The target was the aryl-sulfate sulfotransferase from Azospirillum.

Target sequence: MKTNTSAVVFALDGRRITVELEEEFWEALRDVAARQNTDLATLVEQLNRRRGADSLTTALRMFAIAYYRSAVEAQEAGAILLRAN

Starting binder: SKILKKILRDAAKKAAKMNVGSNVELAERFEKVAKEGYKKWREEYGVNDPELEDFFNRFVTIVLIKFYKRVREEGLTVAEVKEALAEIVEDL

Predicted structure:
């Protein structure tokens, strides 16, 4: 087993910050940005501002999994409601 | 590593036998079982390697992302998603 990690550079807090994540997380974050009609840099900046005590990479990974979990939860809840009605 | 993949494979198999009411519950059971399996293995063999544990946990999360993405895109039954989980683990 081996991860495919890549690095992306962002302008955050007036500095150039290199972020390394597994490609699966980058794909997830790009999907979120596209669905929100924004770009990856804007999304990462927003998450950086909201991360609190978490490292940036931790915040980004947590957001990616929470995004997909929430999307599946909503899909399952919608299906249940349609059948009940 | 072969042992980490075996732990993930055993977790997918065990989760597939559980009585779950949703795909999110299946995913959460898999995650719990996988992390418990890693903990049992490290305690049994006296492993103290925080980088390896972090690596394992990141793979668990990658499996979950691939699983949720597939469930969202394909609209699978519970039976179909159990097979998908095992397939995702095998393709690591």
């Amino acid at each position: 087993m081996k991860t495919n990690t890549s690095a992306v550079v962002f302008a955050l807090d007036g500095r150039r910050i290199t972020v390394e994540l597994e490609e699966e997380f980058w794909e997830a974050l790009r999907d979120v940005a596209a669905r929100q009609n924004t770009d990856l840099a804007t999304l990462v900046e927003q998450l950086n501002r909201r991360r609190g005590a978490d490292s940036l990479t931790t915040a980004l990974r947590m957001f990616a999994i929470a995004y997909y979990r929430s999307a599946v939860e909503a899909q399952e809840a919608g299906a249940i409601l349609l059948r009940a009605n | 590593s072969k042992i980490l993949k075996k732990i993930l494979r055993d977790a997918a198999k065990k989760a597939a036998k559980m009585n779950v009411g949703s795909n999110v519950e299946l995913a959460e059971r898999f995650e719990k079982v996988a992390k418990e399996g890693y903990k049992k293995w490290r305690e049994e063999y006296g492993v103290n390697d925080p980088e390896l544990e972090d690596f394992f946990n990141r793979f668990v999360t990658i499996v979950l992302i691939k699983f949720y993405k597939r469930v969202r895109e394909e609209g699978l039954t519970v039976a179909e998603v159990k097979e998908a989980l095992a397939e995702i683990v095998e393709d690591l």

All structures and binding effects described here were computed, and none was tested by experiment.

## Variant 1: I65W

Binder Ile65, in helix 3, lay against target Phe25, Ile65 and Tyr68. There was reason to expect that I65W weakened binding. Tryptophan kept target Tyr68 but traded the other two for Glu24, Glu27 and Ala28, and binder Lys66 lost its salt bridge to target Glu24. The ring was probably too large for the hydrophobic site.

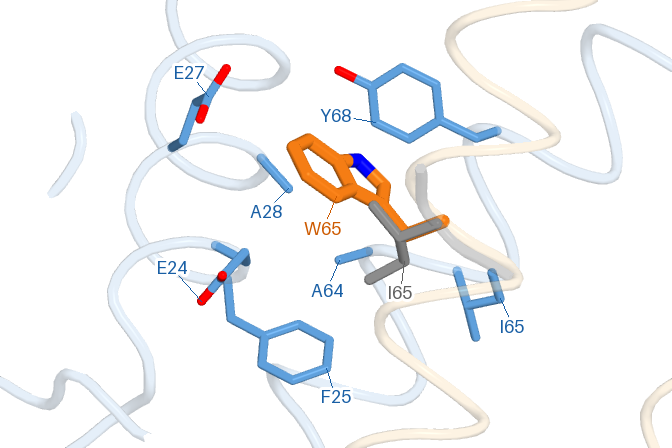
I65W with target Glu24, Phe25, Glu27, Ala28, Ile65 and Tyr68 (old side chain gray, new one orange, target residues blue). Only one of the repeated predictions is pictured each time, with dashes for its possible hydrogen bonds; only those that persist from model to model count as bonds in the text.

## Variant 2: S1W

Ser1, at the binder's N-terminus, only grazed target Met1. For the S1W variant, predicted binding deteriorated sharply. Tryptophan and binder Phe55 now met Met1, while binder Lys5, Leu8 and Leu92 lost it, suggesting that the bulky ring disrupted the cluster around the target's first residue.

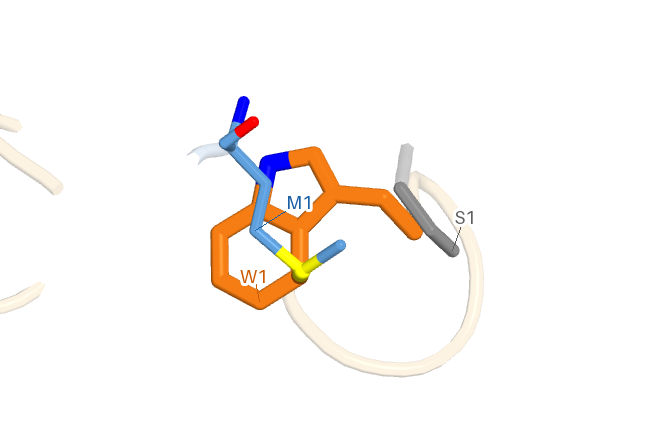
S1W beside target Met1.

## Variant 3: K5Y

Binder Lys5, in helix 1, rested on target Met1. Applied to the working design, still the starting sequence, K5Y was predicted to be binding-neutral. Tyrosine scarcely reached Met1, and binder Leu92 lost its contact there, so neither contact appeared essential.

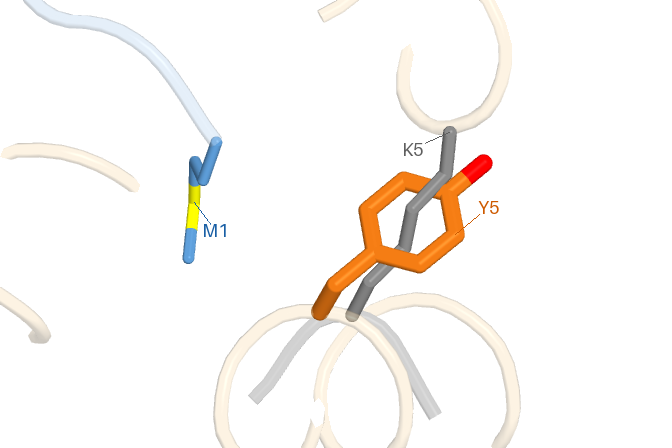
K5Y beside target Met1.

## Variant 4: F59L

Binder Phe59, in helix 3, covered target Met1, Lys2 and Thr3. F59L was expected to make binding neither stronger nor weaker. Leucine retained only Met1, which binder Leu4 and Leu8 no longer touched. A smaller hydrophobic residue apparently sufficed against this terminal loop.

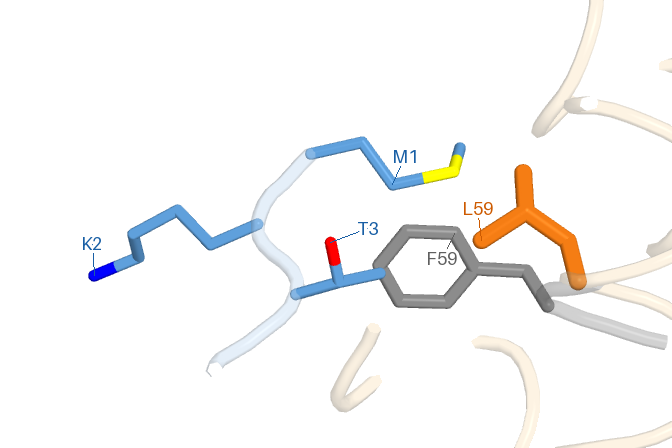
F59L with target Met1, Lys2 and Thr3.

## Variant 5: Y68W

Binder Tyr68, in helix 3, sat against Ile65, Tyr68, Arg69 and Val72 of a target helix. For the Y68W variant, modelled binding deteriorated. Tryptophan lost target Ile65, binder Val24 lost target Arg69 and Val72, and binder Arg72 lost target Ala71. The larger ring may have wedged the surfaces apart.

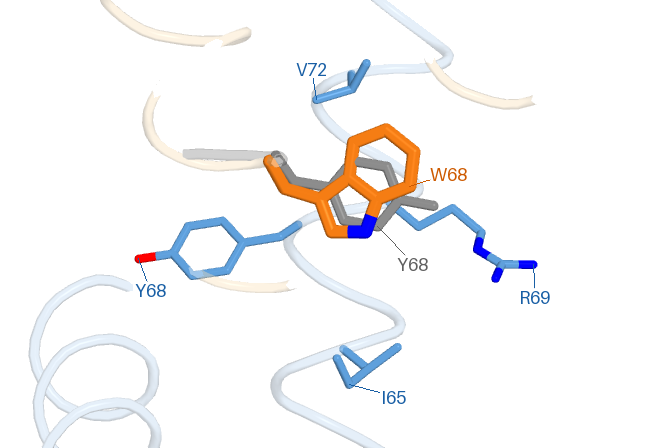
Y68W with target Ile65, Tyr68, Arg69 and Val72.

## Variant 6: L4M

Binder Leu4, in helix 1, touched target Met1. In the working design, L4M was computed to be binding-neutral. Methionine kept the same contact, consistent with an exchange between hydrophobic side chains of similar size.

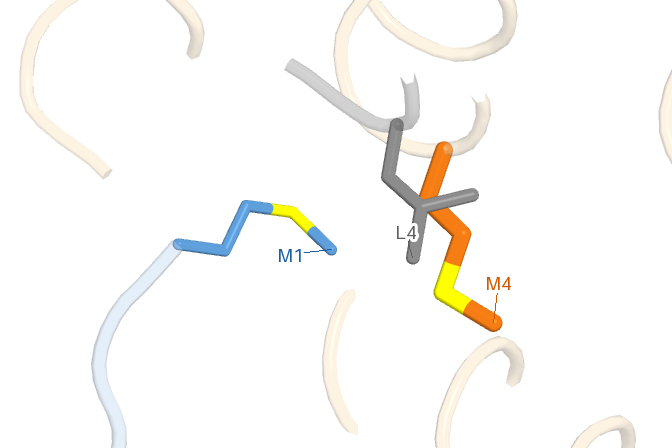
L4M beside target Met1.

## Variant 7: T61E

Binder Thr61, in helix 3, contacted target Phe25. There was reason to expect that T61E strengthened binding, and the swap entered the working design. Glutamate lay against target Ile65 instead, and binder Ile65 gained target Glu24, although losses included the salt bridge from binder Arg58 to target Glu22. The benefit may have come from the longer side chain's reach across the hydrophobic surface, as the glutamate formed no salt bridge of its own.

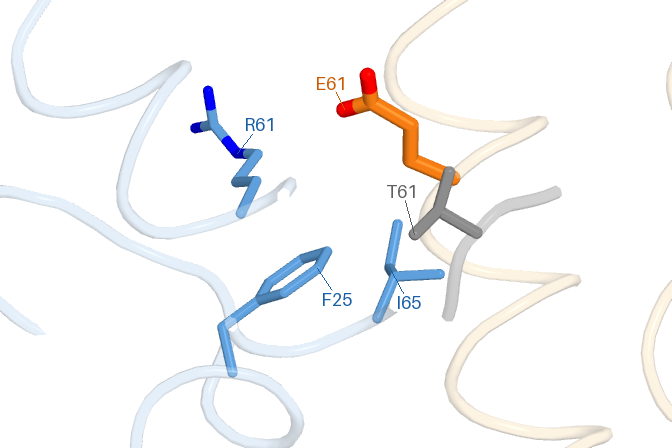
T61E with target Phe25, Arg61 and Ile65.

## Variant 8: I65V

Binder Ile65 now touched target Glu24, Phe25, Ala64, Ile65 and Tyr68. For the I65V variant, predicted binding improved, and the swap was carried forward. Valine kept target Phe25, Ala64 and Ile65, while binder Lys66, Lys69 and Arg72 lost their respective salt bridges to target Glu24, Glu27 and Asp31. A smaller branched residue may have fitted this site more easily, but the contacts alone did not explain the gain.

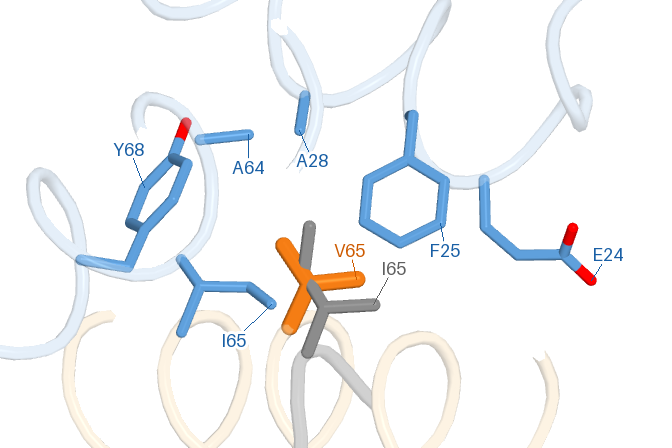
I65V with target Glu24, Phe25, Ala64, Ile65 and Tyr68.

## Variant 9: F59L

With T61E+I65V in place, binder Phe59 again spanned target Met1, Lys2 and Thr3. Applied to this working design, F59L was predicted to be binding-neutral. Leucine held only Met1, which binder Leu4 and Leu8 lost, while binder Ile62 picked up target Thr3. The aromatic ring seemed dispensable in both backgrounds.

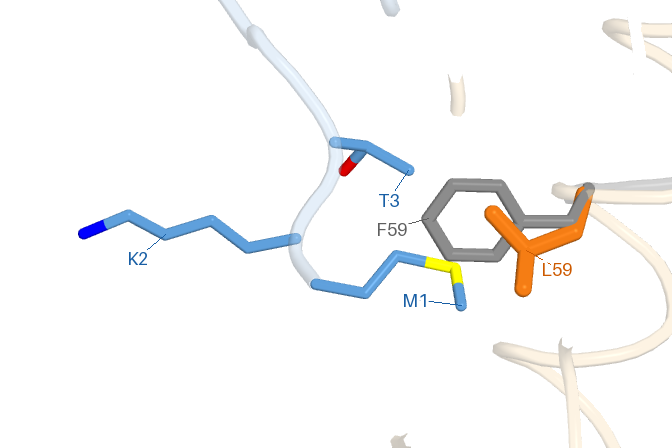
F59L with target Met1, Lys2 and Thr3.

## Variant 10: K69F

Binder Lys69, in helix 3, lay along target Asp31 and Tyr68. K69F was expected to leave binding about as strong as before. Phenylalanine touched the same two residues, suggesting that a ring could stand in for lysine's aliphatic stem and that the charge added little here.

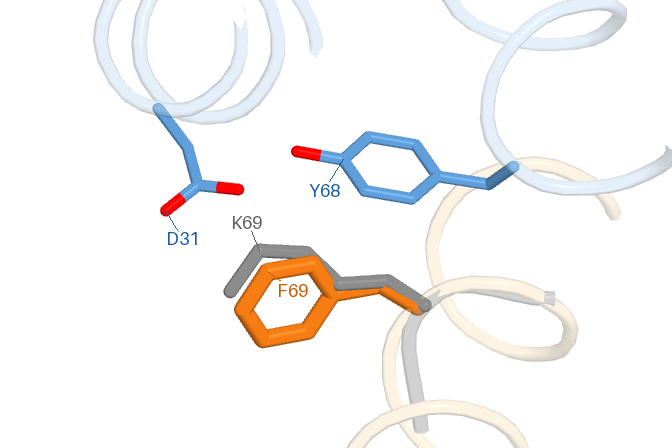
K69F with target Asp31 and Tyr68.

## Variant 11: L8W

Binder Leu8, in helix 1, contacted target Met1. For the L8W variant, computed binding deteriorated. Tryptophan made no consistent contact with the target, and binder Lys5, Val24 and Phe59 lost target Met1, Val72 and Lys2, respectively. Its bulk probably disturbed the packing without supplying a replacement.

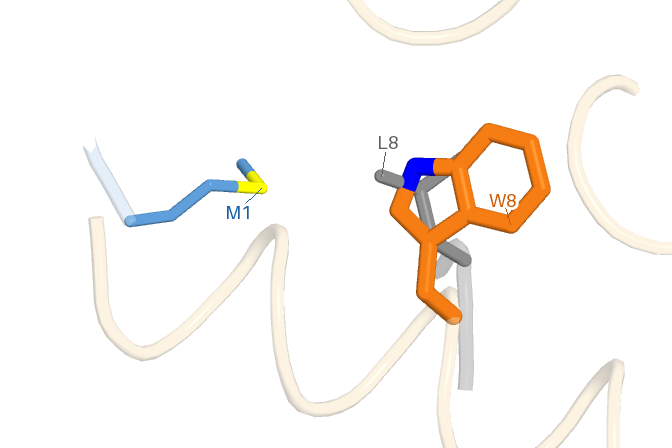
L8W with target Met1.

## Variant 12: V71F

Binder Val71, in helix 3, met target Val72. Applied to the working design, V71F was predicted to disfavor binding. Phenylalanine kept that partner, while binder Val65 gained target Tyr68 and binder Lys69 lost target Asp31. Crowding was possible, but these modest shifts offered no clear explanation.

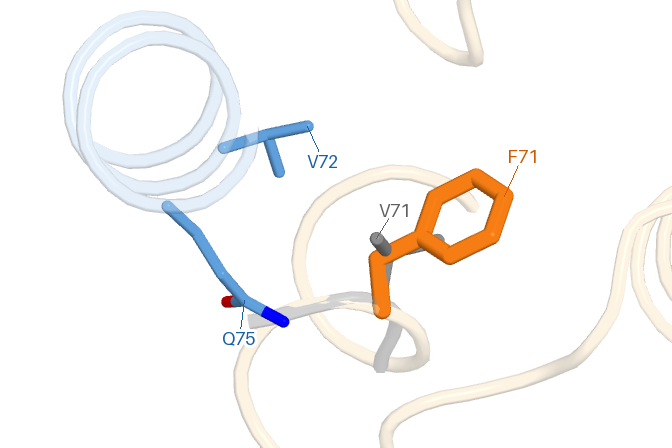
V71F with target Val72 and Gln75.

## Variant 13: I62F

Binder Ile62, in helix 3, nestled against target Glu22, Glu24 and Phe25. There was reason to expect that I62F weakened binding. The ring exchanged target Phe25 for Thr3, and binder Leu4, Lys5 and Leu8 all lost target Met1. The added bulk may have displaced the target's terminal loop, outweighing gains such as a salt bridge from binder Lys69 to target Glu27.

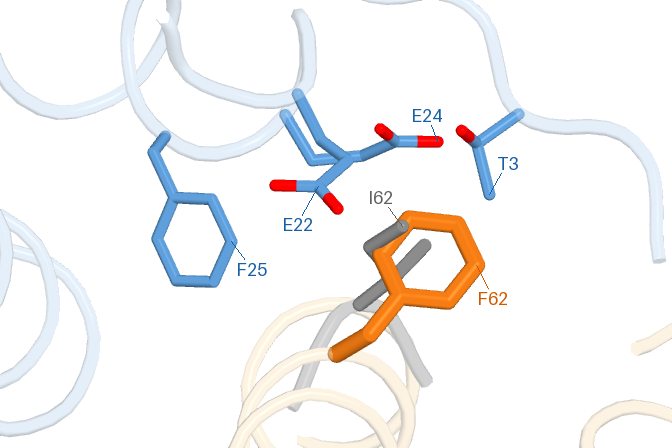
I62F with target Thr3, Glu22, Glu24 and Phe25.

## Variant 14: R72F

Binder Arg72, in helix 3, touched target Arg35, Tyr68 and Ala71, placing two positive charges close together. For the R72F variant, predicted binding improved, and the swap joined the working design. Phenylalanine kept all three partners and added packing and a backbone hydrogen bond with target Gln75. Binder Lys69 gained a salt bridge to target Asp31, though binder Ile62 lost target Phe25. Relief of charge repulsion and broader packing probably both contributed.

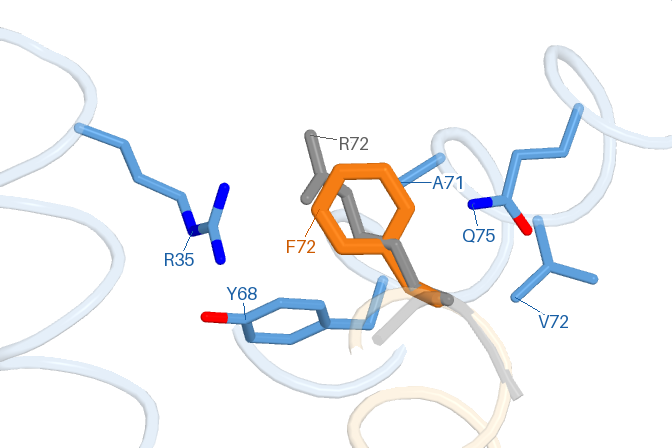
R72F with target Arg35, Tyr68, Ala71 and Gln75.

## Variant 15: L92I

Leu92, at the binder's C-terminus, leaned on target Met1. In the working design, L92I was modelled as binding-neutral. Isoleucine only brushed target Met1 and Lys2, while binder Phe55 gained target Met1 and binder Ile62 regained target Phe25. These small changes may have offset one another.

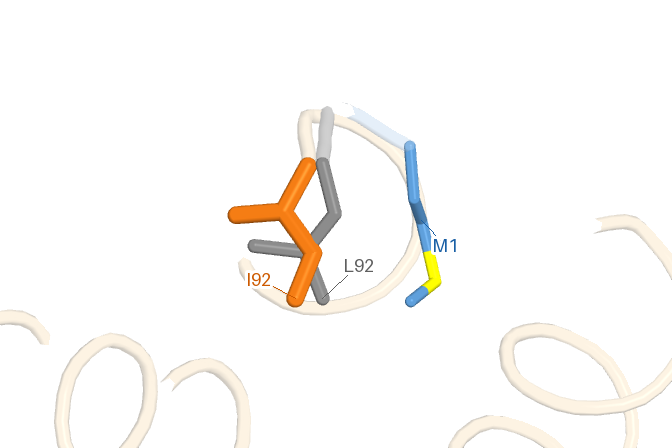
L92I beside target Met1.

## Variant 16: I62N

Binder Ile62 now rested on target Glu22 and Glu24. I62N was expected to make binding weaker. Asparagine made only glancing contact with these residues and target Phe25, and binder Arg58 lost both its packing and its salt bridge with target Glu22. Despite the acidic neighbors, the site seemed to need isoleucine's nonpolar shape more than a polar amide.

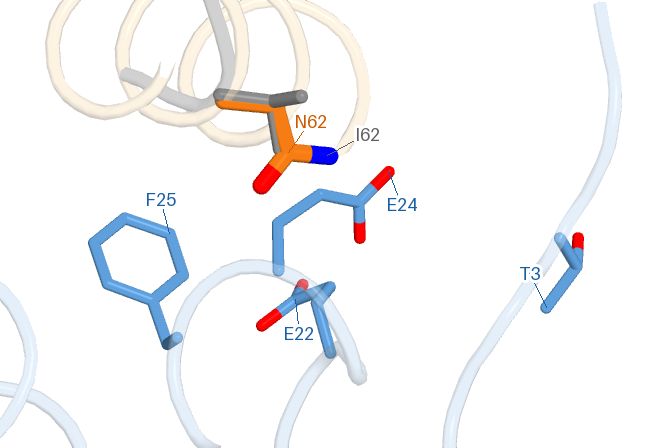
I62N with target Glu22, Glu24 and Phe25.

## Variant 17: E61L

Binder Glu61 by now contacted target Phe25, Met62 and Ile65. For the E61L variant, predicted binding persisted essentially unchanged, and glutamate was retained. Leucine reached the same three hydrophobic residues, which suggested that packing mattered more than charge at this position.

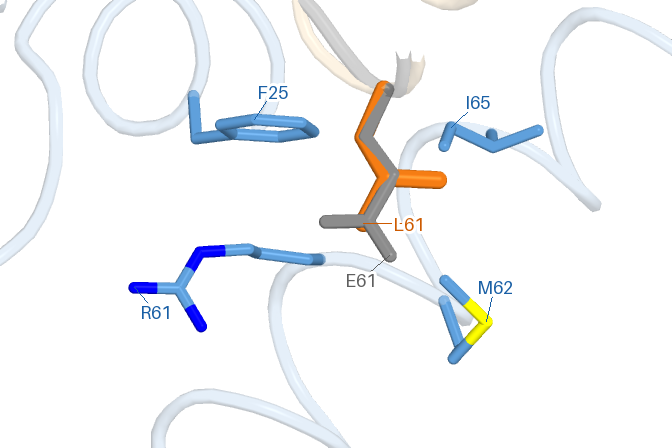
E61L with target Phe25, Arg61, Met62 and Ile65.

## Variant 18: Y68F

Binder Tyr68 still lay against target Ile65, Tyr68, Arg69 and Val72. Applied to the working design, Y68F was computed to be binding-neutral. Phenylalanine preserved all these contacts, implying that the six-membered ring did the work and the hydroxyl added little.

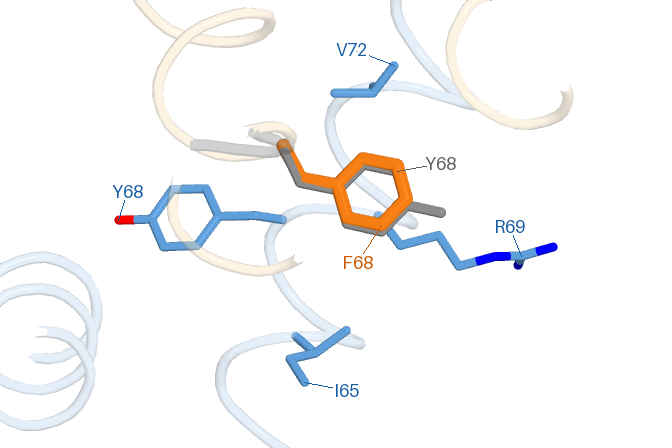
Y68F with target Ile65, Tyr68, Arg69 and Val72.

## Final design and target preferences

The best design carried T61E+I65V+R72F. It was predicted to bind far better than the starting sequence, and its interface was modelled with confidence.

Final binder: SKILKKILRDAAKKAAKMNVGSNVELAERFEKVAKEGYKKWREEYGVNDPELEDFFNRFVEIVLVKFYKRVFEEGLTVAEVKEALAEIVEDL

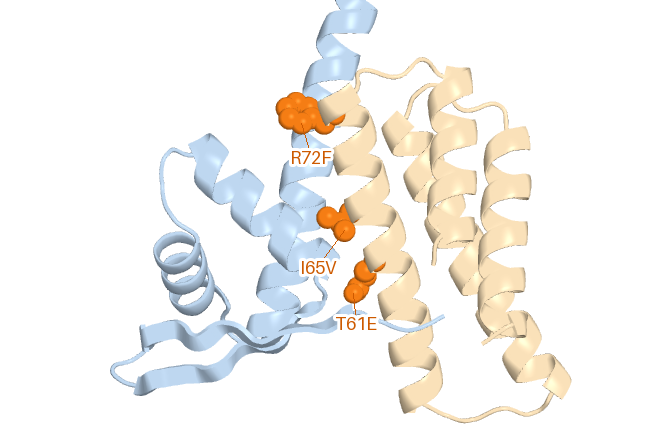
The final complex, with the target pale blue, the binder pale orange and the side chains of T61E+I65V+R72F as orange spheres.

The predictions favored an interface carried by binder helix 3, laid across target Phe25 and the helical face running from target Met62 to Gln75. Binder position 61 did better with glutamate or leucine than with the shorter threonine, position 62 with a medium-sized hydrophobic isoleucine, and positions 65 and 71 with compact valines. Position 68 accepted tyrosine or phenylalanine, and position 72, beside target Arg35, favored an uncharged ring over arginine.

Polar contacts bordered this patch in the final model. Binder Arg58 paired with target Glu22, binder Lys69 with target Glu27 and Asp31, and binder Glu73 with target Arg35, while binder Asn23 hydrogen-bonded to target Glu76. Of these binder residues only Lys69 was varied, with little predicted effect in an earlier background. The positions around target Met1 tolerated several swaps, at binder 4, 5, 59 and 92, without clear gain.

The predictions argued against tryptophan at binder positions 1, 8, 65 and 68, phenylalanine at 62 and 71, and asparagine at 62. Overall, they favored side chains that matched the available space and left neighboring packing largely intact.